Minibinder edits against the mini-circle protein

The target was the mini-circle protein from Actinomycetes, and the sequence used may be one domain of it. The binding site was a mostly helical surface with adjoining loops. Binding effects and structures alike came from computational prediction, not from measurement.

Target sequence: MRLSAVTGILGFMPFAGEPAADRTDAFGLAVDYFSWFGSVLLRRLEGLTFEQQTASVVPTGWSALGLLKHSAATRRFWIRHVFAGGDVDFTWPGSPELEWEVSSDDTAERIVGFFRFEHAHAVEVLRGGDPEDVAVRDYGSGVRPTLAWILLHLLQDSARHAGHLDISRELTDGSTHLD

Starting binder, 75 residues: MSRFDVVVSDDLVIAVEADASNPIVSFGAELDRETGEVTVYPPGSDEIIEEALEAVLERGATEEEVERLREKLLS

This is the structural model for those sequences.
């Protein structure tokens, strides 16, 4: 239930921490939005118990902590493996469910640490590069993507998953307005 | 060959224990360079912490930042 017209009025204002509205460099602005989504995704898990973080609000679906693990793995794949050409282990080739699965050896701290590092590294690569830079590898497509493409792919993935986490959070403990 | 993956940016200093066979971080710490706030995920032994501090110093963290990290990470 919406509590007031005040929520409706405040709904059009920018969120705290959102990139500055007077930016004119489109690539740099998009990098700043991607960077900001790191805090957005993490905030959706704050204040939840481990049981809440690992429960699914859909019958056969993902958990919030599993989604964060996926988000870290996606950053590692596109930035460290594809763009930078690193021989890093992204552990889920052929078994995409393991990318989302919180196993008995996974703790919240380990998954959060995985996400925080991969996100920070991705932001550094994006800030240090040019949009026309070409990845070292293709991803099996026969085409090596540009840094601009990788940024937009990761940005849309992060934004879509932030929306998933918003719904999951409200269903879990009734929280809204997390930004 | 470094035991740690390290980022030193304008905004933050972060170090995690590298493990090519396991992407989940064994030790990690982050310093927000503007606020001085330190986040730990998960904690490490004193030996691992001191090695990580050397790694971040090599990558361009300041001695003041390394000391801030040491104060927060060592039990």
């Amino acid at each position: 239930m919406r509590l007031s017209a005040v929520t409706g009025i405040l709904g059009f204002m920018p969120f705290a921490g959102e990139p500055a509205a007077d930016r004119t460099d489109a690539f740099g602005l998009a990098v700043d939005y991607f960077s900001w989504f790191g805090s957005v995704l993490l905030r959706r898990l704050e204040g939840l118990t481990f049981e809440q973080q690992t429960a699914s609000v859909v019958p056969t679906g993902w958990s919030a902590l599993g989604l964060l693990k996926h988000s870290a793995a996606t950053r590692r794949f596109w930035i460290r493996h594809v763009f930078a050409g690193g021989d890093v282990d992204f552990t889920w080739p052929g078994s995409p469910e393991l990318e989302w699965e919180v196993s008995s050896d996974d703790t919240a701290e380990r998954i959060v640490g995985f996400f925080r590092f991969e996100h920070a590294h991705a932001v550094e690569v994006l800030r240090g590069g040019d949009p026309e830079d070409v990845a070292v590898r293709d991803y099996g497509s026969g085409v090596r993507p540009t840094l601009a493409w990788i940024l937009l792919h990761l940005l849309q993935d992060s934004a879509r998953h932030a929306g998933h986490l918003d719904i999951s959070r409200e269903l879990t403990d009734g929280s809204t307005h997390l930004d | 060959m470094s035991r740690f993956d390290v980022v030193v940016s304008d905004d933050l200093v972060i170090a995690v224990e590298a493990d090519a066979s396991n992407p989940i971080v064994s030790f990690g710490a982050e310093l927000d360079r503007e606020t001085g706030e330190v986040t730990v995920y998960p904690p490490g032994s004193d030996e691992i912490i001191e090695e990580a501090l050397e790694a971040v110093l090599e990558r361009g963290a300041t001695e003041e930042e390394v000391e801030r990290l040491r104060e927060k990470l060592l039990s």

The site ran along the target helix spanning E109 to R127 and also took in K69, R76, R80 and the loop around W92. Each step made one edit to the template, meaning the best design so far, and was compared with it. All edited positions are the binder's.

Step 1 was L12F, which per the model probably lowered affinity for the target. L12, on the binder's second strand, had only grazed target A120. With phenylalanine there, the complex could not be modelled reliably, so no new contacts could be read. The rigid ring may have needed more room than the leucine had. L12 stayed.

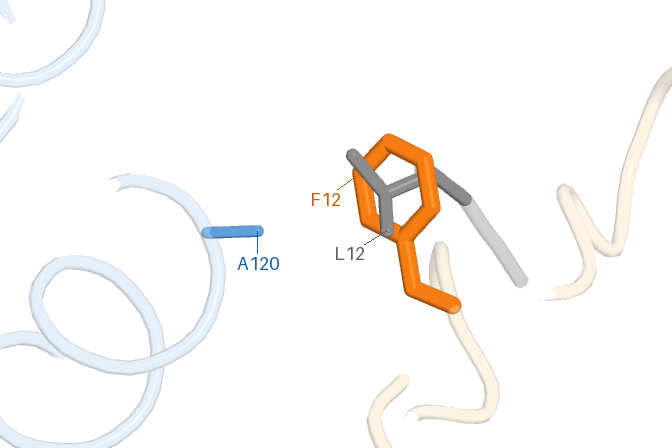
L12F beside target A120, with the old side chain in gray, the new one in orange and target residues in blue. Each close-up shows one of several predicted models, with close polar atoms joined by dashes; the discussion ignores those that don't recur across predictions.

Step 2 was S26A, and according to the prediction this variant bound worse than the template. Neither serine nor alanine at this loop position made a persistent contact with the target, so the interface did not explain the loss. The hydroxyl may have helped to shape the binder's own loop. The serine was kept.

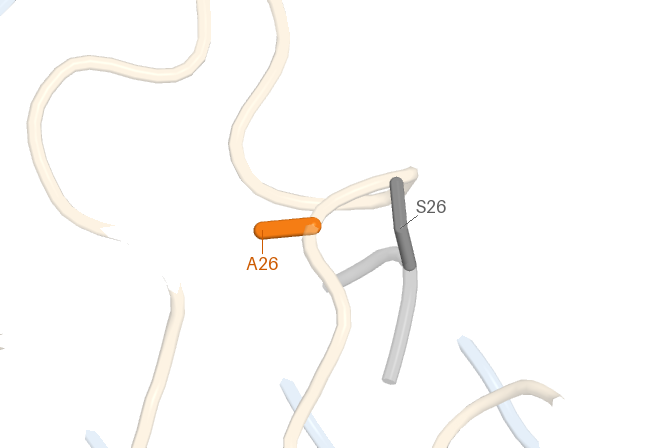
S26A, with no target residue near enough to be drawn.

Given I14P in step 3, the variant was expected to fall far short of the template in binding. I14, on the second strand, had rested against target R116 and F117, whereas the proline variant could not be placed with any certainty. Proline lacks the backbone NH used in strand pairing, so it may have distorted the sheet as well as removing a hydrophobic contact. The edit was dropped.

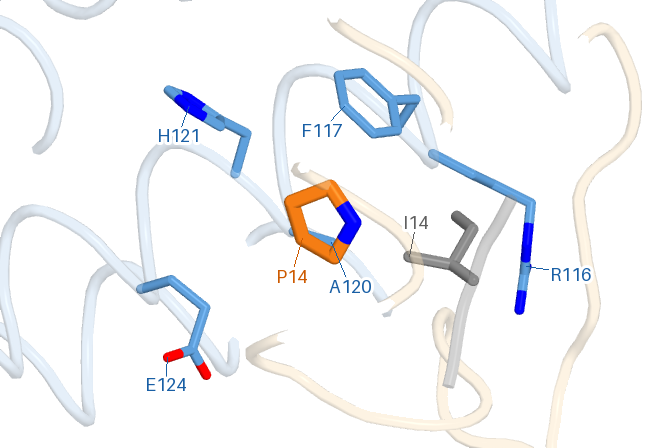
I14P, laid onto the earlier design's pose, with target R116, F117, A120, H121 and E124.

Step 4, I24V, probably raised affinity, per the model. In this binder loop, isoleucine had lain against target R110 and F114. Valine, one carbon smaller, kept both and also reached I111, while binder Y41 picked up target V112. The shorter branched side chain may have let the loop settle more closely on the helix. This variant became the template.

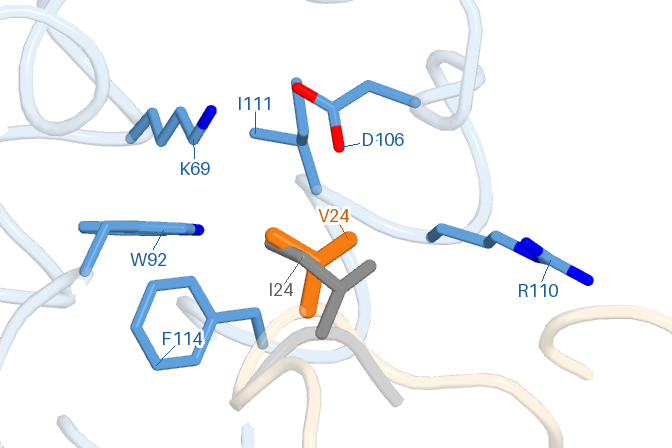
I24V among target K69, W92, D106, R110, I111 and F114.

Step 5 was I14Y, and the prediction had it binding far worse than the template. The isoleucine's fit against target R116 and F117 gave way to a complex with no dependable arrangement. With proline also having fared badly, the position seemed to need a compact hydrophobic residue suited to a strand, and tyrosine was perhaps too long. I14 stayed.

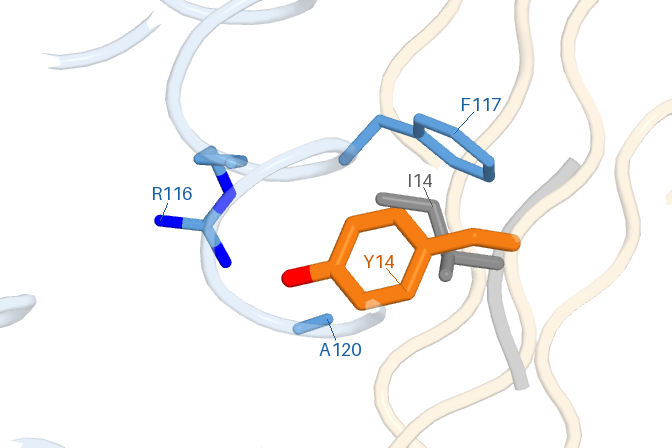
I14Y next to target R116, F117 and A120.

With V25P in step 6, the variant was expected to surpass the template in binding. Valine at this loop position had touched target G113 and F114. Proline kept the F114 contact and formed a backbone hydrogen bond to target R110. Binder V24 gained a similar bond, though it lost touch with I111. Proline restricts the backbone, and here it may have held the loop in a shape that suited the helix. The template now carried I24V+V25P.

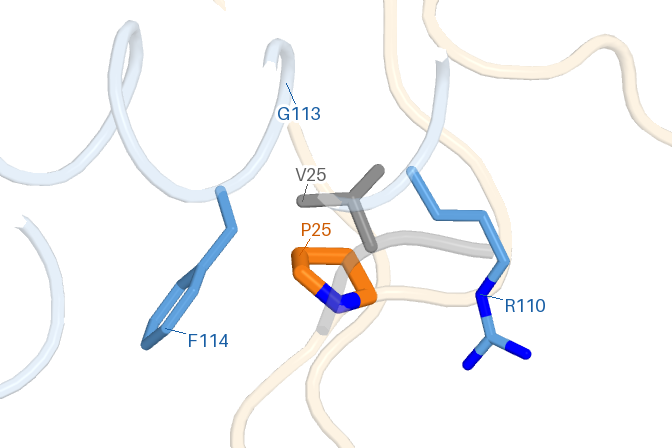
V25P with target R110, G113 and F114.

Step 7 was S9M, which the model suggested weakened binding. The serine, in a binder loop, had only brushed target E124. Methionine stretched across A120, V123 and E124, and binder R59 gained a salt bridge to E124. These added contacts did not account for the poorer result, although a long, flexible side chain can be costly to fix in place. S9 was retained.

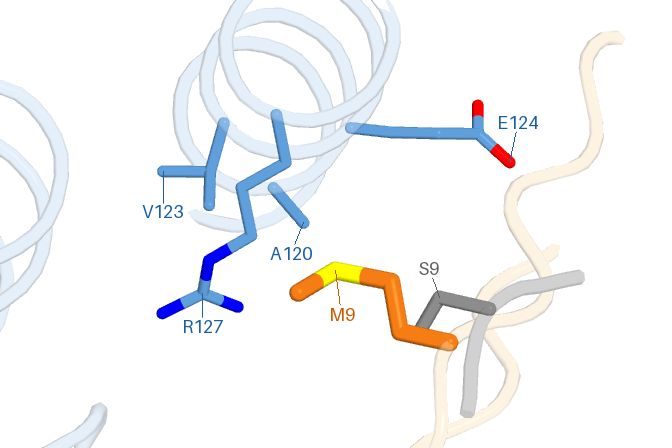
S9M near target A120, V123, E124 and R127.

Step 8 was P42G, and by the prediction this variant bound better than the template. The loop proline had pressed against target R110, while glycine made only glancing contact with E109 and R110. The backbone hydrogen bonds to R110 from binder V24 and P25 were replaced by one from S26, and V24 regained target I111. Removing the ring may have given R110 room or relaxed the binder's loop. The template became I24V+V25P+P42G.

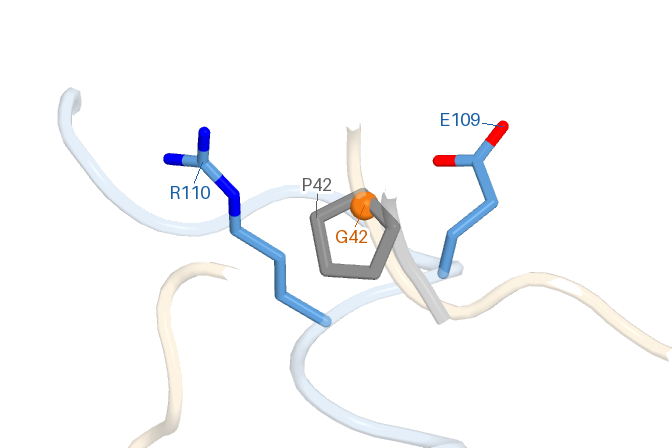
P42G beside target E109 and R110.

Given Y41F in step 9, binding was expected to roughly equal the template's. Y41, on the fourth strand, lay over target E109, V112, G113 and R116, and phenylalanine kept all but E109. The hydroxyl therefore appeared to add little. Either ring could plausibly cover the flat patch where G113 has no side chain. The template kept its tyrosine.

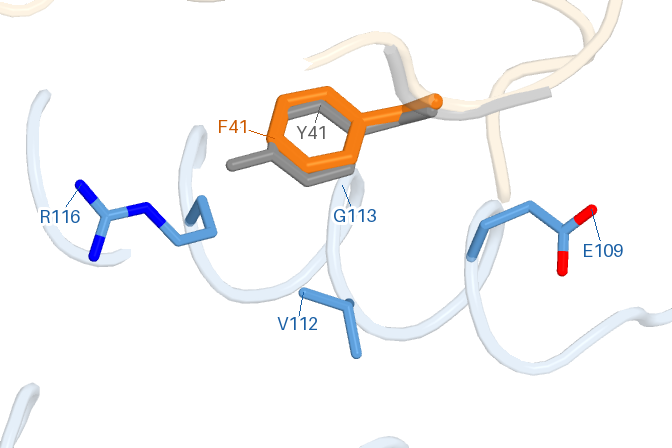
Y41F with target E109, V112, G113 and R116.

Step 10, G42S, probably left affinity about the same, per the model. Glycine had skimmed target E109 and R110, and serine skimmed only R110. Binder V24 lost I111 and S26 lost its hydrogen bond to R110, apparently at no cost. That suggested the earlier gain at position 42 owed more to removing proline than to those contacts. G42 stayed.

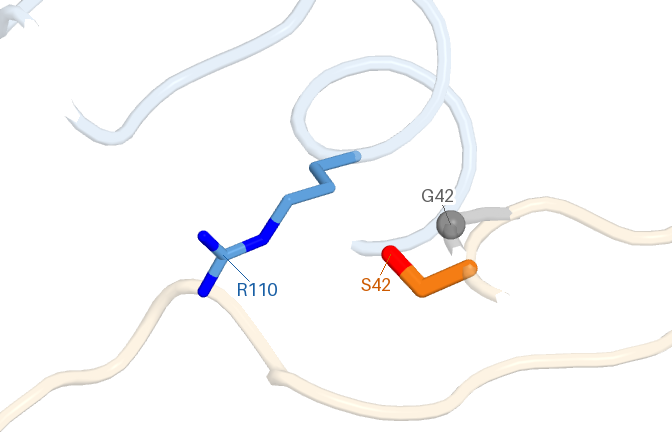
G42S next to target R110.

Step 11 was E30W, a variant predicted to bind worse than the template. E30, on the third strand, had formed a salt bridge with target R116. Tryptophan instead spread over E109, V112, G113 and R116, the patch that binder Y41 already used. Binder L12 shifted from target A120 to R116, S9 left E124, and the backbone bonds to R110 moved from S26 back to V24 and P25. The bulky ring may have nudged the whole binder out of position. It was not adopted.

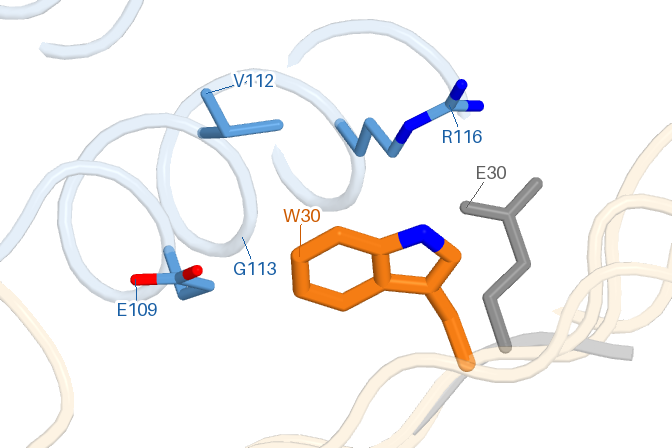
E30W against target E109, V112, G113 and R116.

With Y41Q in step 12, the variant was expected to fall short of the template in binding. Glutamine kept the tyrosine's contacts with target E109 and G113 but lost V112 and R116. Binder E30 came to rest against R116, while I14 lost that residue, L12 lost A120 and V24 lost I111. Since phenylalanine had been tolerated, the likely cause was the missing aromatic face, which a flexible polar chain could not replace. Y41 remained.

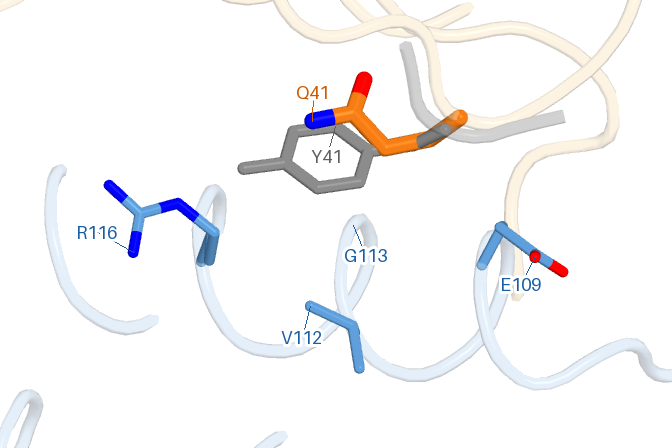
Y41Q with target E109, V112, G113 and R116.

Step 13 was E30A, which in the model made little difference to affinity. The salt bridge to target R116 shrank to a faint touch from alanine. Binder Y41 gained a hydrogen bond to R116, and L12 lost A120. The bridge thus seemed dispensable, perhaps because the tyrosine compensated, which pointed to bulk more than lost charge as the trouble with E30W. The template was unchanged.

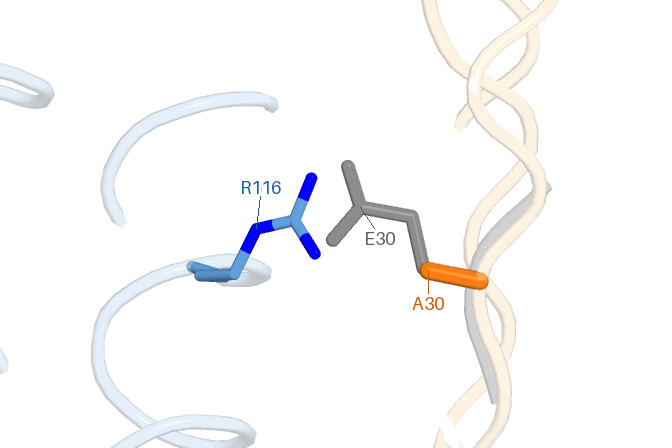
E30A beside target R116.

Step 14, V24I, restored the original residue, and according to the prediction it bound about as well as the template. Both side chains met target R110 and F114, but isoleucine reached K69 and W92 in place of I111, and binder N22 lost its hydrogen bond to W92. Valine's earlier advantage did not reappear, possibly because V25P and P42G had since changed how the loop sat. V24 was kept.

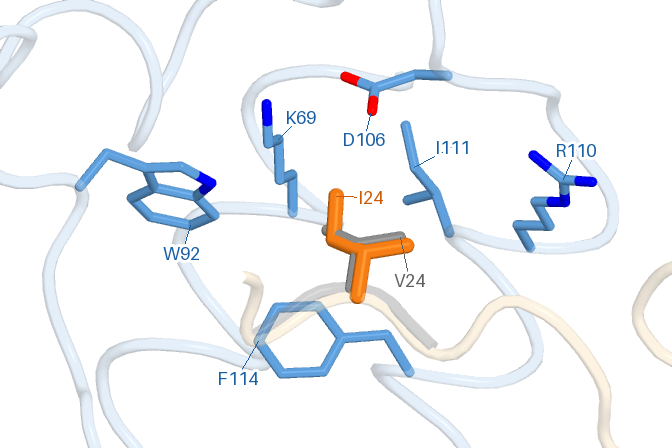
V24I among target K69, W92, D106, R110, I111 and F114.

Given P25F in step 15, the variant was expected to trail the template in binding. Proline had rested on target F114. Phenylalanine touched both G113 and F114, and binder Y41 gained a backbone-to-backbone hydrogen bond with R110. However, binder N22 and S26 lost their hydrogen bonds to W92 and R110, and V24 lost I111. As valine had also done worse than proline, the backbone constraint probably mattered more here than side-chain area. P25 stayed.

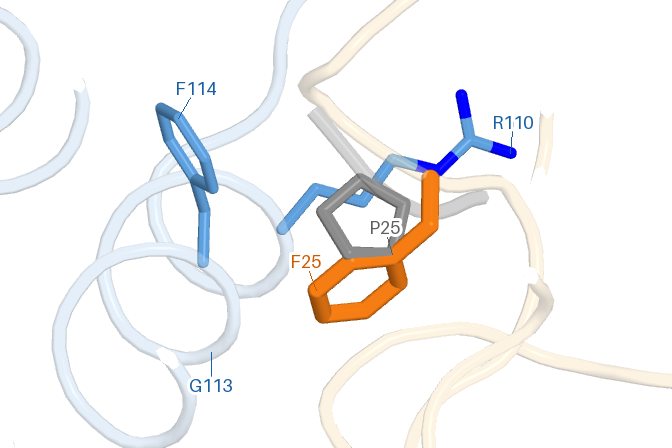
P25F with target R110, G113 and F114.

Step 16 was V24W, which per the model probably reduced affinity. Tryptophan kept valine's contacts with target R110 and F114, gave up I111, and extended to K69, W92 and D106. Binder P23 traded its packing against R76 for a backbone hydrogen bond to it, and N22 lost its bond to W92. A space that accepted valine or isoleucine was presumably too tight for so large a ring. The edit was discarded.

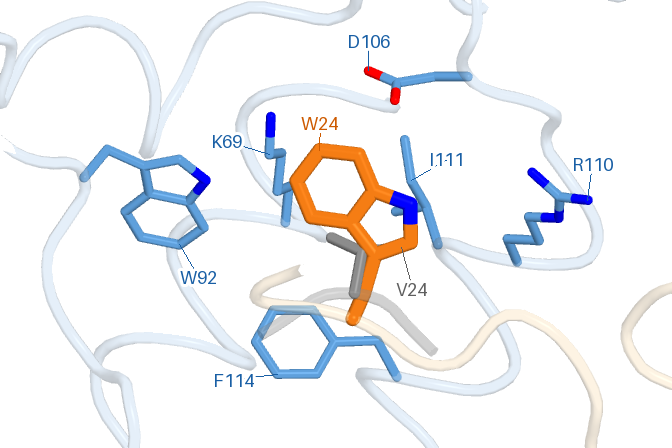
V24W among target K69, W92, D106, R110, I111 and F114.

The best design overall was I24V+V25P+P42G. It was predicted to bind far better than the starting binder, and its interface was modelled with confidence.

Final sequence: MSRFDVVVSDDLVIAVEADASNPVPSFGAELDRETGEVTVYGPGSDEIIEEALEAVLERGATEEEVERLREKLLS

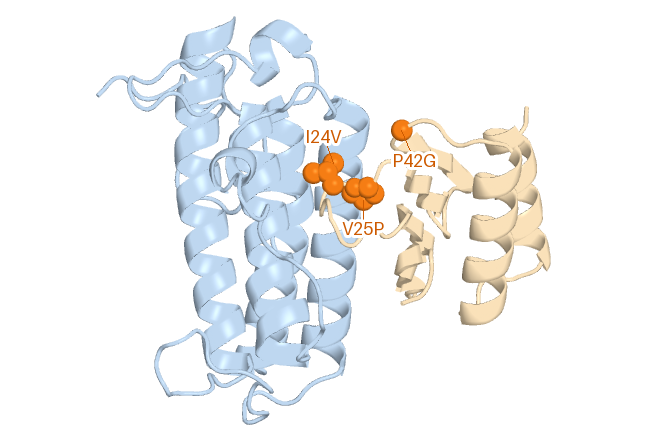
The final complex, with the target in pale blue, the binder in pale orange and the side chains that differ from the start as orange spheres.

Overall, the predictions favored a binder that covered the target helix with hydrophobic side chains of modest size. Binder D5, V7, I14 and V16 gathered around target F117, with D5 also forming a salt bridge to R80. Of these only I14 was edited, and both proline and tyrosine brought large predicted losses. Binder P23, V24 and P25 surrounded target F114, where the predictions favored valine or isoleucine at position 24 and proline at 25. They also favored an aromatic ring at 41, over target V112, G113 and R116, and glycine or serine at 42, near R110. Serine was preferred to alanine at 26, while the salt bridge from position 30 appeared optional.

The main thing to avoid, by these predictions, was added bulk: methionine at 9 and new aromatic rings at 12, 14, 24, 25 and 30 all fared worse, even where they touched more of the target. The predicted gains all came from small changes in the binder's loops near target R110 and F114.